# A minibinder against a Desulfovibrionaceae ferredoxin-domain protein

The surface covered by the binder was built from strands, loops and short helical segments, with hydrophobic side chains lying among charged groups and exposed backbone. It belonged to a 4Fe-4S ferredoxin iron-sulfur binding domain protein from Desulfovibrionaceae.

Target sequence: MEKPYFRPPGGGNEETFLKKCIHCGQCAQVCPYGSISLFPGGDPIQNGTPRIVPSDVPCYLCMRCPPVCPSGALDDVPIEKADMGFAILHKDECYTYQGTIICRTCFEKCPLRNSALILVKGQLPVITEACVGCGVCEYVCPKKAISTVPARQLLHSEK

Starting 67-residue minibinder: QSLSAAYYDEAVERFMIRIIRAIHEARHGGKVAKEELEELKREFERIQPPEELREILEQMLERLERL

Backbone model:
């Protein structure tokens, strides 16, 4: 099974994204961190569409890619509406919740710290609904206590 | 058992994941059934999160109601 991936910021609904994306690769070219890769050949619907695999290279939320998208497959939205997904912290795996080591690496590296990721009691990381799913916290967690749910998976709730 | 587990229990953890997922589903055009919202409200009354976390979770629930 392939690693979870998500669309770059502003990708919105997966069905609409696939209709609009023209496979041009402009989003990948503009990304200064190499976070965006293009699907390799084989599947004509997916070939050349952008992906971010946060365990490889997360999105750092520079927001350069939506404005360069020529088809509007990536909406030019504010950072708070990047809407790539959200992170889940599994507290039983977390150093700080285990009480073994005081760790706040996920908070320190979160681009939206004090909004998407806060410290309760000044020590305990809590991920809030303001998370946009960039994947930085997953990438930097020394215990792999954080996973990211891609937004594209949420819209399969059938109805 | 451990100090980390004592800050909030597994029921609070499950509720937190559920409400955050529900908010994101609503934001992406998914349906949050009225029944699911009522179930979340009932579960919120049953769980006992620590004071700071309770305030955060209550705000999330209020936000979901507006969506």
């Amino acid at each position: 099974m392939e690693k979870p991936y998500f669309r770059p910021p502003g990708g919105g609904n997966e069905e609409t994204f696939l209709k609009k994306c023209i496979h041009c690769g402009q989003c990948a070219q503009v990304c200064p961190y190499g976070s965006i890769s293009l699907f390799p050949g084989g599947d004509p619907i997916q070939n050349g569409t952008p992906r971010i695999v946060p365990s490889d290279v997360p999105c750092y939320l520079c927001m350069r890619c939506p404005p360069v998208c020529p088809s509007g497959a990536l909406d030019d939205v504010p950072i708070e509406k990047a809407d790539m997904g959200f992170a889940i912290l599994h507290k039983d795996e977390c150093y700080t919740y285990q009480g073994t080591i005081i760790c706040r690496t996920c908070f320190e590296k979160c681009p939206l710290r004090n909004s998407a990721l806060i410290l309760v009691k000044g020590q305990l990381p809590v991920i809030t609904e303001a998370c946009v799913g960039c994947g930085v916290c997953e990438y930097v967690c020394p215990k792999k206590a954080i996973s990211t749910v891609p937004a594209r998976q949420l819209l399969h709730s059938e109805k | 058992q451990s100090l980390s587990a004592a800050y909030y229990d597994e029921a609070v953890e499950r509720f937190m994941i559920r409400i955050i997922r529900a908010i994101h589903e609503a934001r992406h055009g998914g349906k949050v059934a009225k029944e699911e919202l009522e179930e979340l409200k009932r579960e919120f009354e049953r769980i006992q999160p620590p004071e700071e976390l309770r305030e955060i979770l209550e705000q999330m629930l209020e936000r979901l109601e507006r969506l």

All structures and binding outcomes described here were computed, and none was measured. Each mutant was compared with its parent, the best design up to that point. Mutations always refer to the binder; residues numbered above 67, along with Gly12 and Asn13, belong to the target.

## Mutant 1

The p.Leu3Pro, p.Tyr8Met, p.Arg21Met mutant's predicted engagement with the target faded. In the binder's N-terminal loop, Met8 still touched target Tyr97 but lost the tyrosine's packing and backbone hydrogen bond with Lys91. Position 3 remained without a steady partner, and Met21 kept the contact with Phe86.

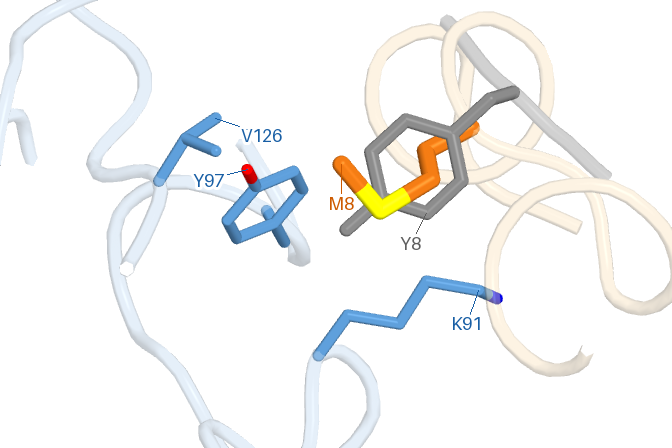
The p.Tyr8Met site with target Lys91 and Tyr97 (old side chain gray, new orange, target residues blue). Here and below, any dashes link polar atoms that lie close in one sampled model; the text goes by what most predictions agree on, which may be fewer bonds.

## Mutant 2

The bottom line on p.Arg21Val, p.Arg27Tyr, p.Lys31Gln and p.Met60Gln was far poorer predicted binding. In the parent, Arg21 lay against target Phe86, Arg27 hydrogen-bonded to the Glu129 backbone, and Met60 touched Thr128. The mutant could not be placed reliably, leaving no new contacts to interpret.

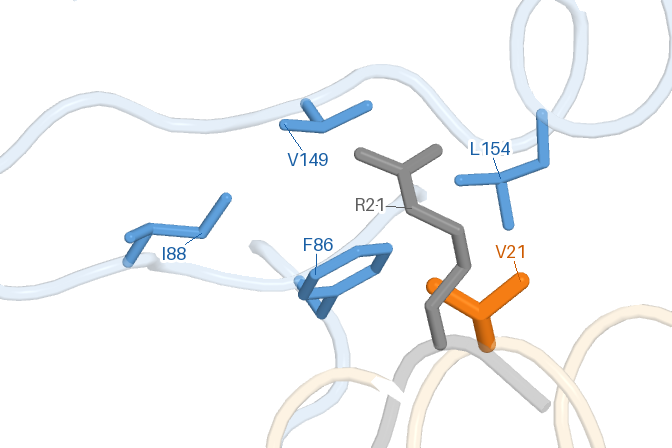
The p.Arg21Val site with target Phe86, Ile88 and Leu154.

## Mutant 3

Under p.Tyr7Val, p.His24Met, p.Gly29Gln and p.Glu52Tyr, modelled binding was far worse. The parent's Tyr7 had rested on target Val120, Lys121 and Leu124, while His24 and Glu52 hydrogen-bonded to target backbone. Replacing them may have removed anchors, but no dependable binding arrangement emerged.

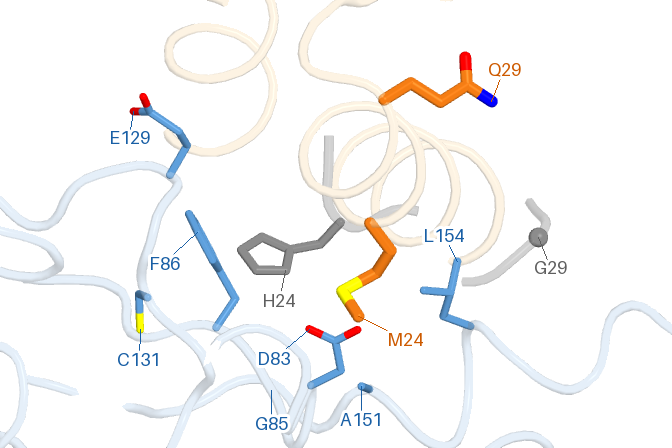
The p.His24Met and p.Gly29Gln sites with target Asp83, Phe86 and Glu129.

## Mutant 4

For p.Tyr8Met, p.Met16His and p.His28Arg, the computed verdict was beneficial, and this mutant became the parent. In binder helix 1, Met16 had only grazed target Val126, whereas His16 hydrogen-bonded to the Ile127 backbone. Arg28 turned histidine's packing against Asp83 into a salt bridge and reached the target's Gly12 backbone. Met8 lay against Lys91 and Tyr97. The new polar pairings plausibly helped, though neither was tested alone.

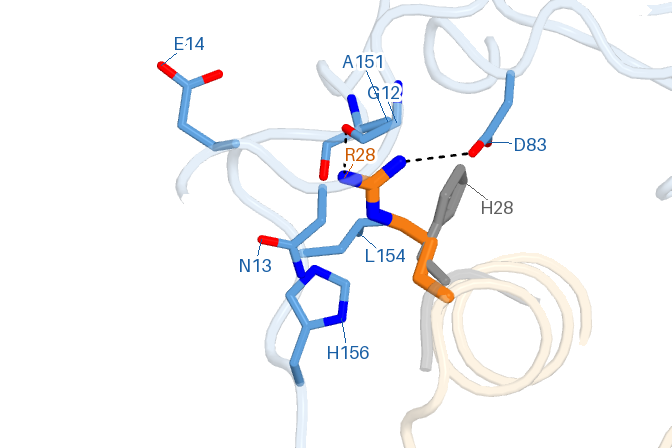
The p.His28Arg site with target Gly12, Asp83, Ala151 and Leu154.

## Mutant 5

With p.His24Phe, p.Glu25Trp, p.Ile56Tyr and p.Arg63Lys, predicted affinity fell. In helix 1, Phe24 packed broadly around target Phe86, but its ring could not reproduce histidine's hydrogen bond to the Cys131 backbone. In helix 3, Tyr56 gained a hydrogen bond and Lys63 a salt bridge with target Glu129, apparently without compensating.

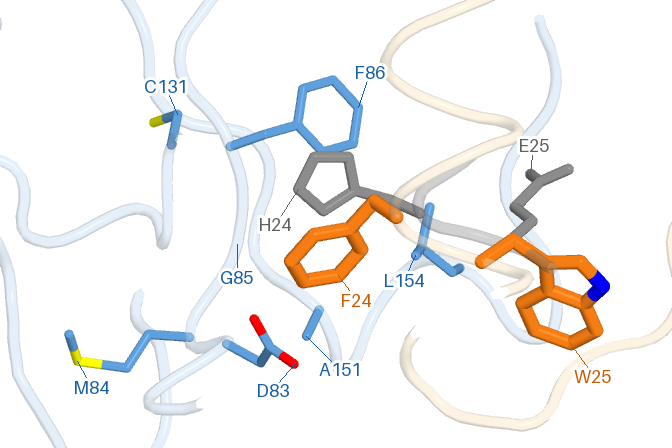
The p.His24Phe and p.Glu25Trp sites with target Phe86, Cys131 and Leu154.

## Mutant 6

The p.Ser4Tyr, p.Glu13Asp, p.Arg21Met, p.Glu25Met mutant's predicted engagement remained about steady, and the parent was kept. Binder Tyr4 traded serine's contacts with target Tyr97 for a hydrogen bond to Gln123 and packing against Leu124. Asp13 added a salt bridge with Lys91, while both methionines preserved existing contacts.

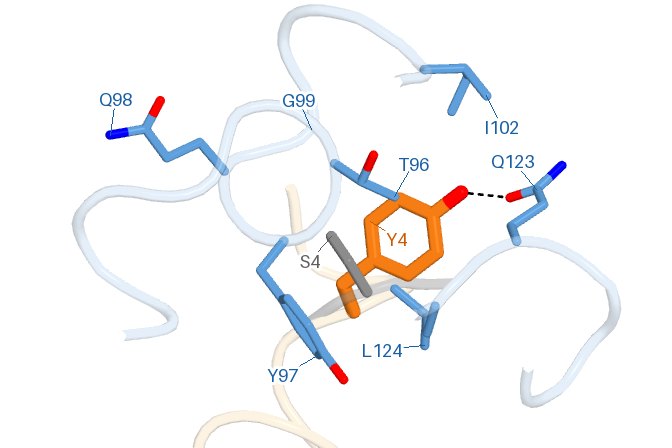
The p.Ser4Tyr site with target Tyr97, Gln123 and Leu124.

## Mutant 7

The net result of p.Leu3Pro, p.Arg21Met, p.Glu52Asp and p.Arg63Ile was poorer modelled binding. In helix 3, the shorter Asp52 exchanged a hydrogen bond to the backbone of target Lys121 for a salt bridge with its side chain. Pro3 lost leucine's contact with that lysine, and binder Tyr7 lost its backbone hydrogen bond to Lys91. These losses may have outweighed new bonds to Thr96 and Tyr97.

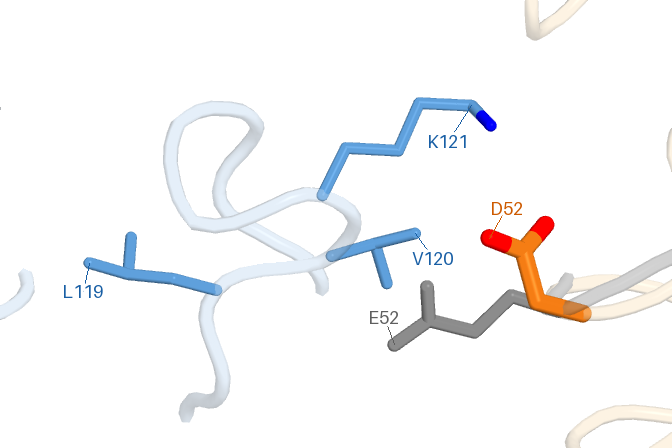
The p.Glu52Asp site with target Val120 and Lys121.

## Mutant 8

Under p.Ser4Tyr, p.Glu13Asp, p.His24Lys and p.Gln59Arg, predicted binding was better, and all four mutations were carried forward. Binder Lys24 stayed against target Phe86 and hydrogen-bonded to the backbone of Glu129 as well as Cys131. Lysine can do both jobs because its long hydrocarbon stem ends in a hydrogen-bond donor. Arg59 only brushed Thr128 and Glu129. Tyr4 and Asp13 behaved much as in the neutral mutant 6, which pointed toward Lys24 without isolating it.

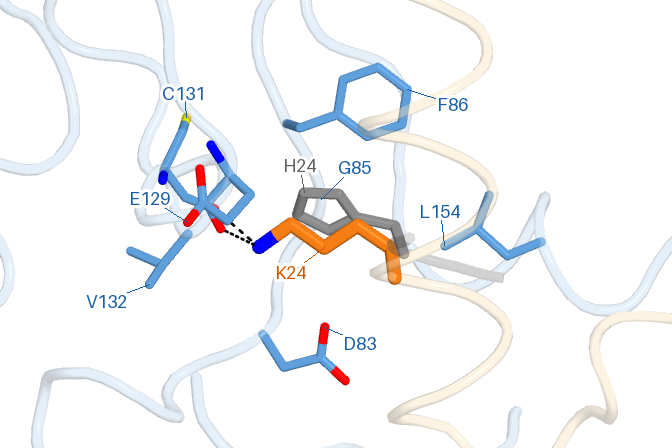
The p.His24Lys site with target Phe86, Glu129 and Cys131.

## Mutant 9

For p.Tyr7Asp, p.His16Leu, p.Lys24Met and p.Arg59His, the computed verdict was strongly detrimental. No trustworthy complex was obtained, so the cause remained uncertain. However, leucine and methionine lacked the polar groups through which binder His16 and Lys24 had held target backbone, and aspartate lacked Tyr7's aromatic surface.

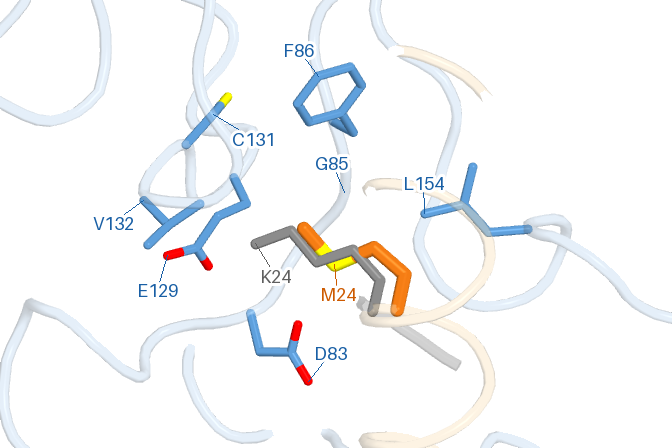
The p.Lys24Met site with target Phe86, Glu129 and Cys131.

## Mutant 10

With p.Met8Leu, p.Ile17Met, p.Ile20Tyr and p.Lys24Val, expected affinity fell sharply. Binder Leu8 and Met17 kept their predecessors' partners, but Val24 lost the hydrogen bonds to target Glu129 and Cys131. Tyr20 bonded to the Ile127 backbone while leaving Glu129. The binder also shifted, perhaps to accommodate that larger ring.

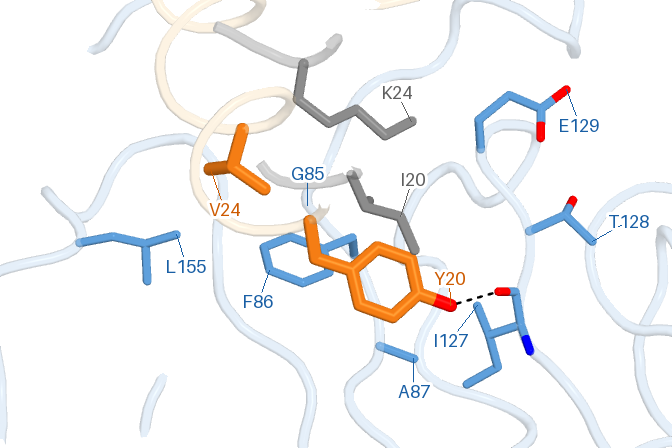
The p.Ile20Tyr and p.Lys24Val sites with target Phe86, Ile127 and Glu129.

## Mutant 11

The p.Leu3Pro, p.Gly30Met, p.Arg63Ile mutant's predicted engagement intensified, making it the parent. Where binder Gly30 had no steady partner, Met30 reached from its loop to target Leu155, His156 and Ser157. Pro3 met Gly99, and Ile63 still touched Glu129, though without arginine's salt bridge. Since Pro3 and Ile63 also appeared in the poorer mutant 7, packing against the target's C-terminal tail was a plausible but unproven explanation.

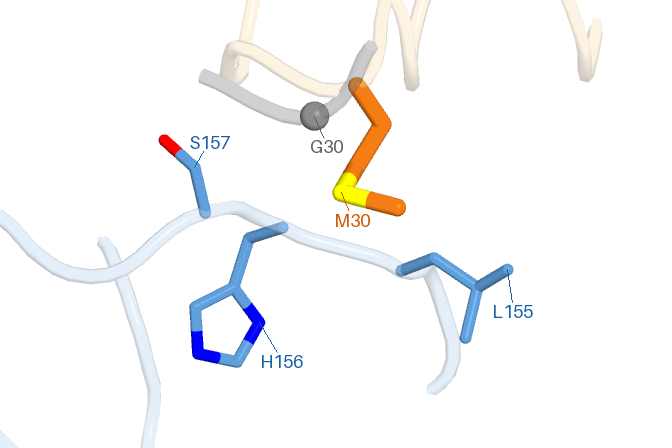
The p.Gly30Met site with target Leu155, His156 and Ser157.

## Mutant 12

The bottom line on p.Tyr7Gln, p.Lys24Leu and p.Arg28Thr was poorer predicted binding. Binder Gln7 lost contact with target Val120 and Lys121. Leu24 packed more widely than lysine but gave up its hydrogen bonds, and Thr28 touched Asp83 without a salt bridge. Extra packing seemed a poor substitute for polar pairing here.

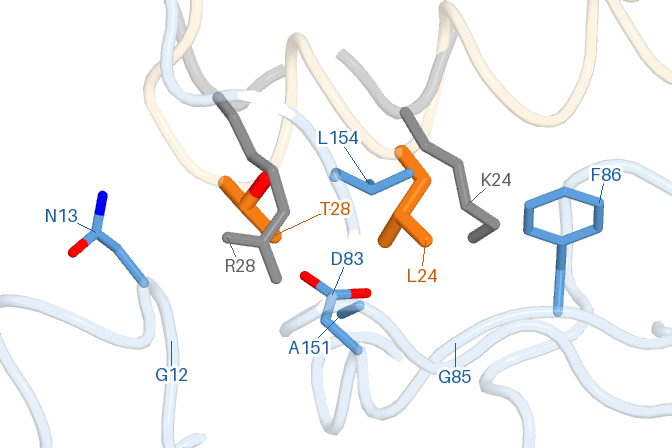
The p.Lys24Leu and p.Arg28Thr sites with target Asp83, Phe86 and Leu154.

## Mutant 13

Under p.Ile20Val, p.Lys24Glu, p.Arg28Leu and p.Met60Gln, modelled binding was far worse. Binder Glu24 brought negative charge near target Asp83 just as Leu28 removed the salt bridge to it, probably turning attraction into repulsion. The smaller Val20 no longer reached Ile127 or Thr128, although Gln60 gained a hydrogen bond to Glu129.

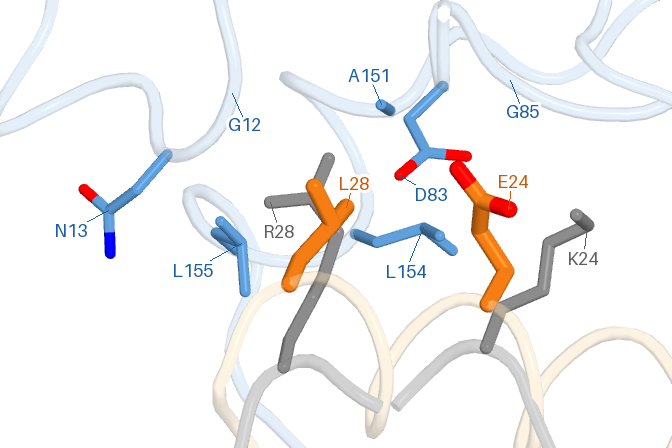
The p.Arg28Leu and p.Lys24Glu sites with target Gly12, Asp83 and Leu154.

## Mutant 14

For p.Tyr7Asp, p.Lys24Trp, p.Glu52Met and p.Leu53Trp, the computed verdict was strongly detrimental. Binder Trp24 covered more surface but bonded to the backbone of target Gly85 instead of Glu129 and Cys131. Asp7 gained a salt bridge with Lys121 while leaving Tyr97 and Val120, and Met52 lost the bond to Lys121's backbone. Trp53's added contact with Lys91 evidently did not offset the damage.

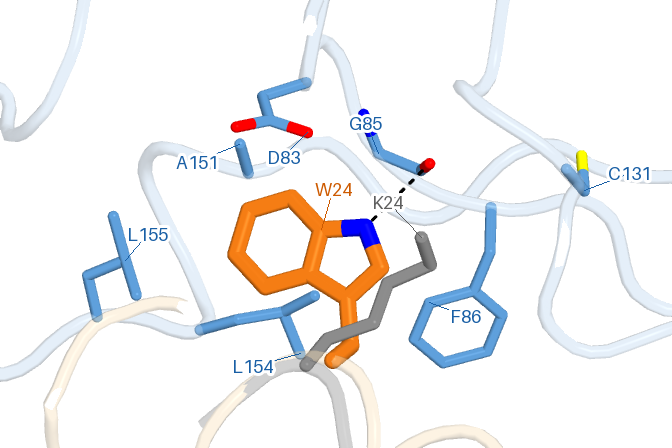
The p.Lys24Trp site with target Gly85, Phe86 and Cys131.

## Mutant 15

With p.Met8Tyr, p.His16Arg and p.Ile63Arg, predicted affinity fell steeply. Binder Arg16 kept the bond to target Ile127, Arg63 regained its Glu129 salt bridge, and Tyr8 left Lys91 to bond with the Tyr97 and Gln98 backbones. Binder Ser2 and Pro3 lost their hold nearby, but the contacts did not readily explain so large a decline.

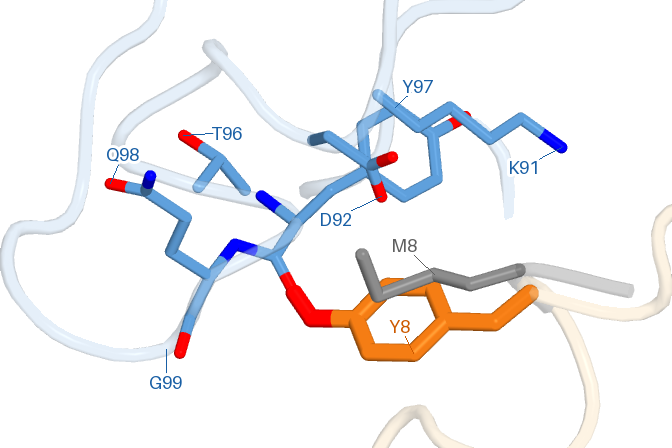
The p.Met8Tyr site with target Lys91, Tyr97 and Gln98.

## Mutant 16

The p.Ala11Glu, p.His16Gln, p.Lys24His, p.Glu52Asp mutant's expected engagement held roughly steady, and the parent stayed. Binder Gln16 preserved the hydrogen bond to target Ile127, and His24 the one to Cys131, suggesting that other donors could serve. Glu11 found no steady partner, and Asp52 lost the bond to Lys121.

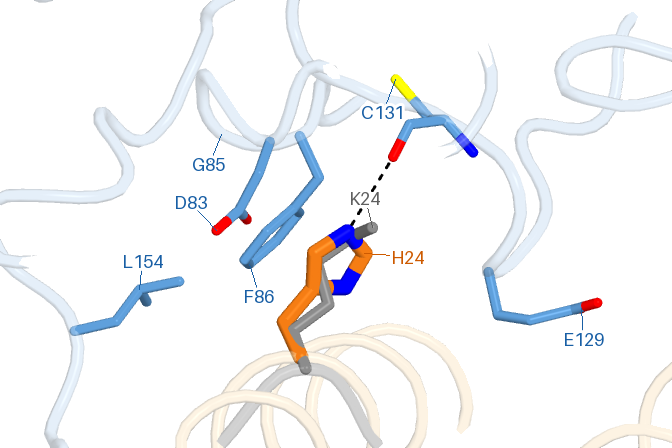
The p.Lys24His site with target Phe86, Glu129 and Cys131.

## Mutant 17

The net result of p.Met8Val, p.Lys24Leu and p.Glu25Trp was poorer computed binding. Binder Val8 kept methionine's partners. Leu24 still touched target Phe86, and Trp25 touched Leu154 and Leu155, but the hydrogen bonds from these positions to the Glu129, Cys131 and Leu155 backbones disappeared, a likely source of the decline.

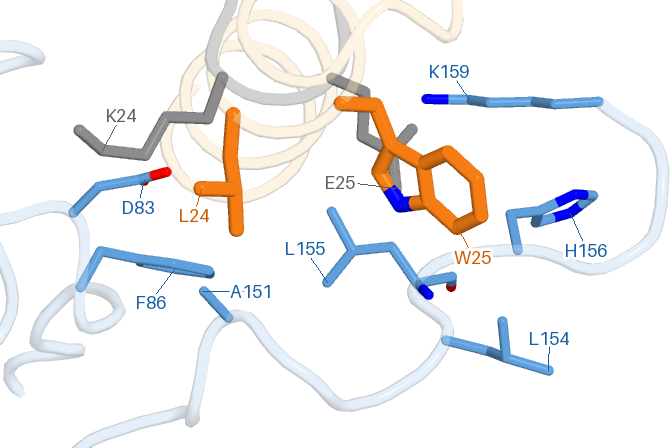
The p.Lys24Leu and p.Glu25Trp sites with target Phe86, Leu154 and Leu155.

## Mutant 18

Under p.Glu25Arg, p.Arg28Ala and p.Ile56Tyr, predicted binding was far worse. Binder Ala28 merely grazed target Leu155, surrendering arginine's links to Asn13, Asp83 and Ser157. Tyr56 left the hydrophobic Ile118 and Val126 for Thr128, while Arg25 kept the bond to Leu155. Retaining Lys24 was evidently not enough.

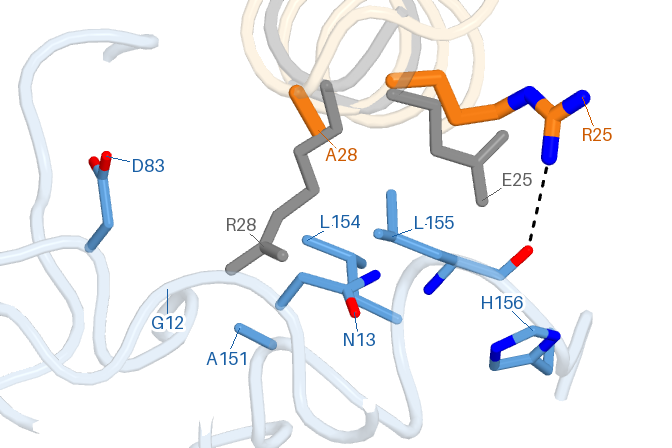
The p.Arg28Ala and p.Glu25Arg sites with target Asn13, Asp83 and Leu155.

## Mutant 19

For p.Ser2Asn, p.Tyr4Gly and p.Lys24Thr, the computed verdict was strongly detrimental. Binder Asn2 added a bond to the backbone of target Gln98, but Gly4 lost tyrosine's bond to Gln123 and most of its packing. Thr24 touched only Leu154; although polar, it was probably too short to reach lysine's backbone partners.

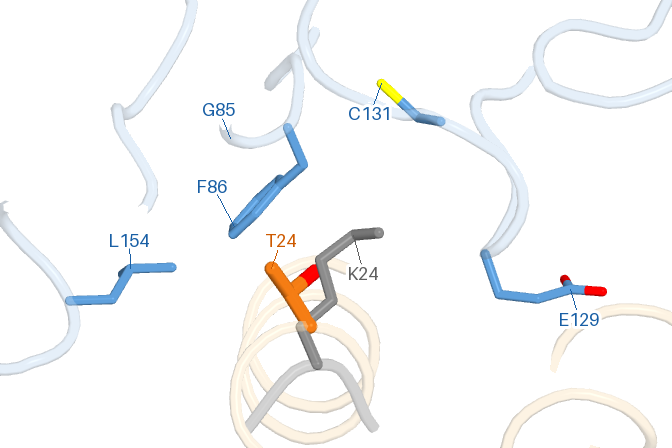
The p.Lys24Thr site with target Phe86, Cys131 and Leu154.

## The final design

Mutant 11 was the best overall, with far better predicted binding than the start and a confidently modelled interface. It combined the mutations of mutants 4, 8 and 11.

Final sequence: QSPYAAYMDEAVDRFHIRIIRAIKEARRGMKVAKEELEELKREFERIQPPEELREILERMLEILERL

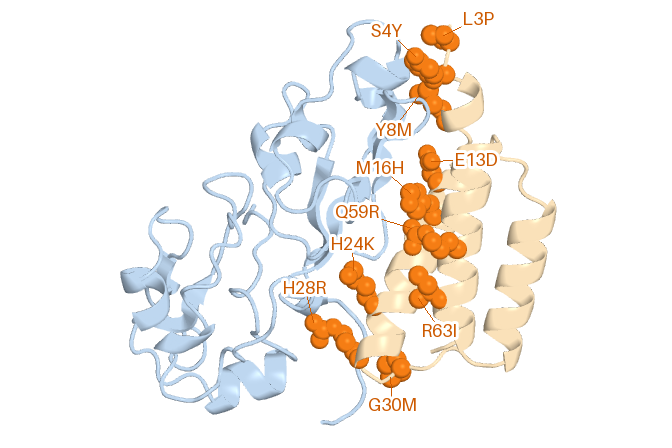
The final complex, with the target pale blue, the binder pale orange and side chains that differ from the start as orange spheres.

## What this target wants from a binder

Because mutations came in groups, preferences at single positions were inferences. The predictions favored a first helix that combined packing with hydrogen bonds to target backbone. Position 24 suited lysine or histidine, which lay on target Phe86 while reaching Cys131. Position 28 suited arginine, paired with Asp83, and position 16 suited histidine or glutamine, bonded to Ile127. Binder Ile20 packed between them, while Asp13 paired with target Lys91.

Around this helix, the favored design placed Met30 against the target's tail and Ile56 on Ile118 and Val126. Its N-terminal loop covered the region of target Tyr97 and Leu124 with aromatic Tyr4 and Tyr7 and flexible Met8.

The predictions disfavored designs with hydrophobic, short or acidic residues at position 24, even when packing increased. They also disfavored replacing Arg28 or Ile20, removing the rings at positions 4 and 7, and putting tyrosine at 56. An added salt bridge was no guarantee of better predicted binding.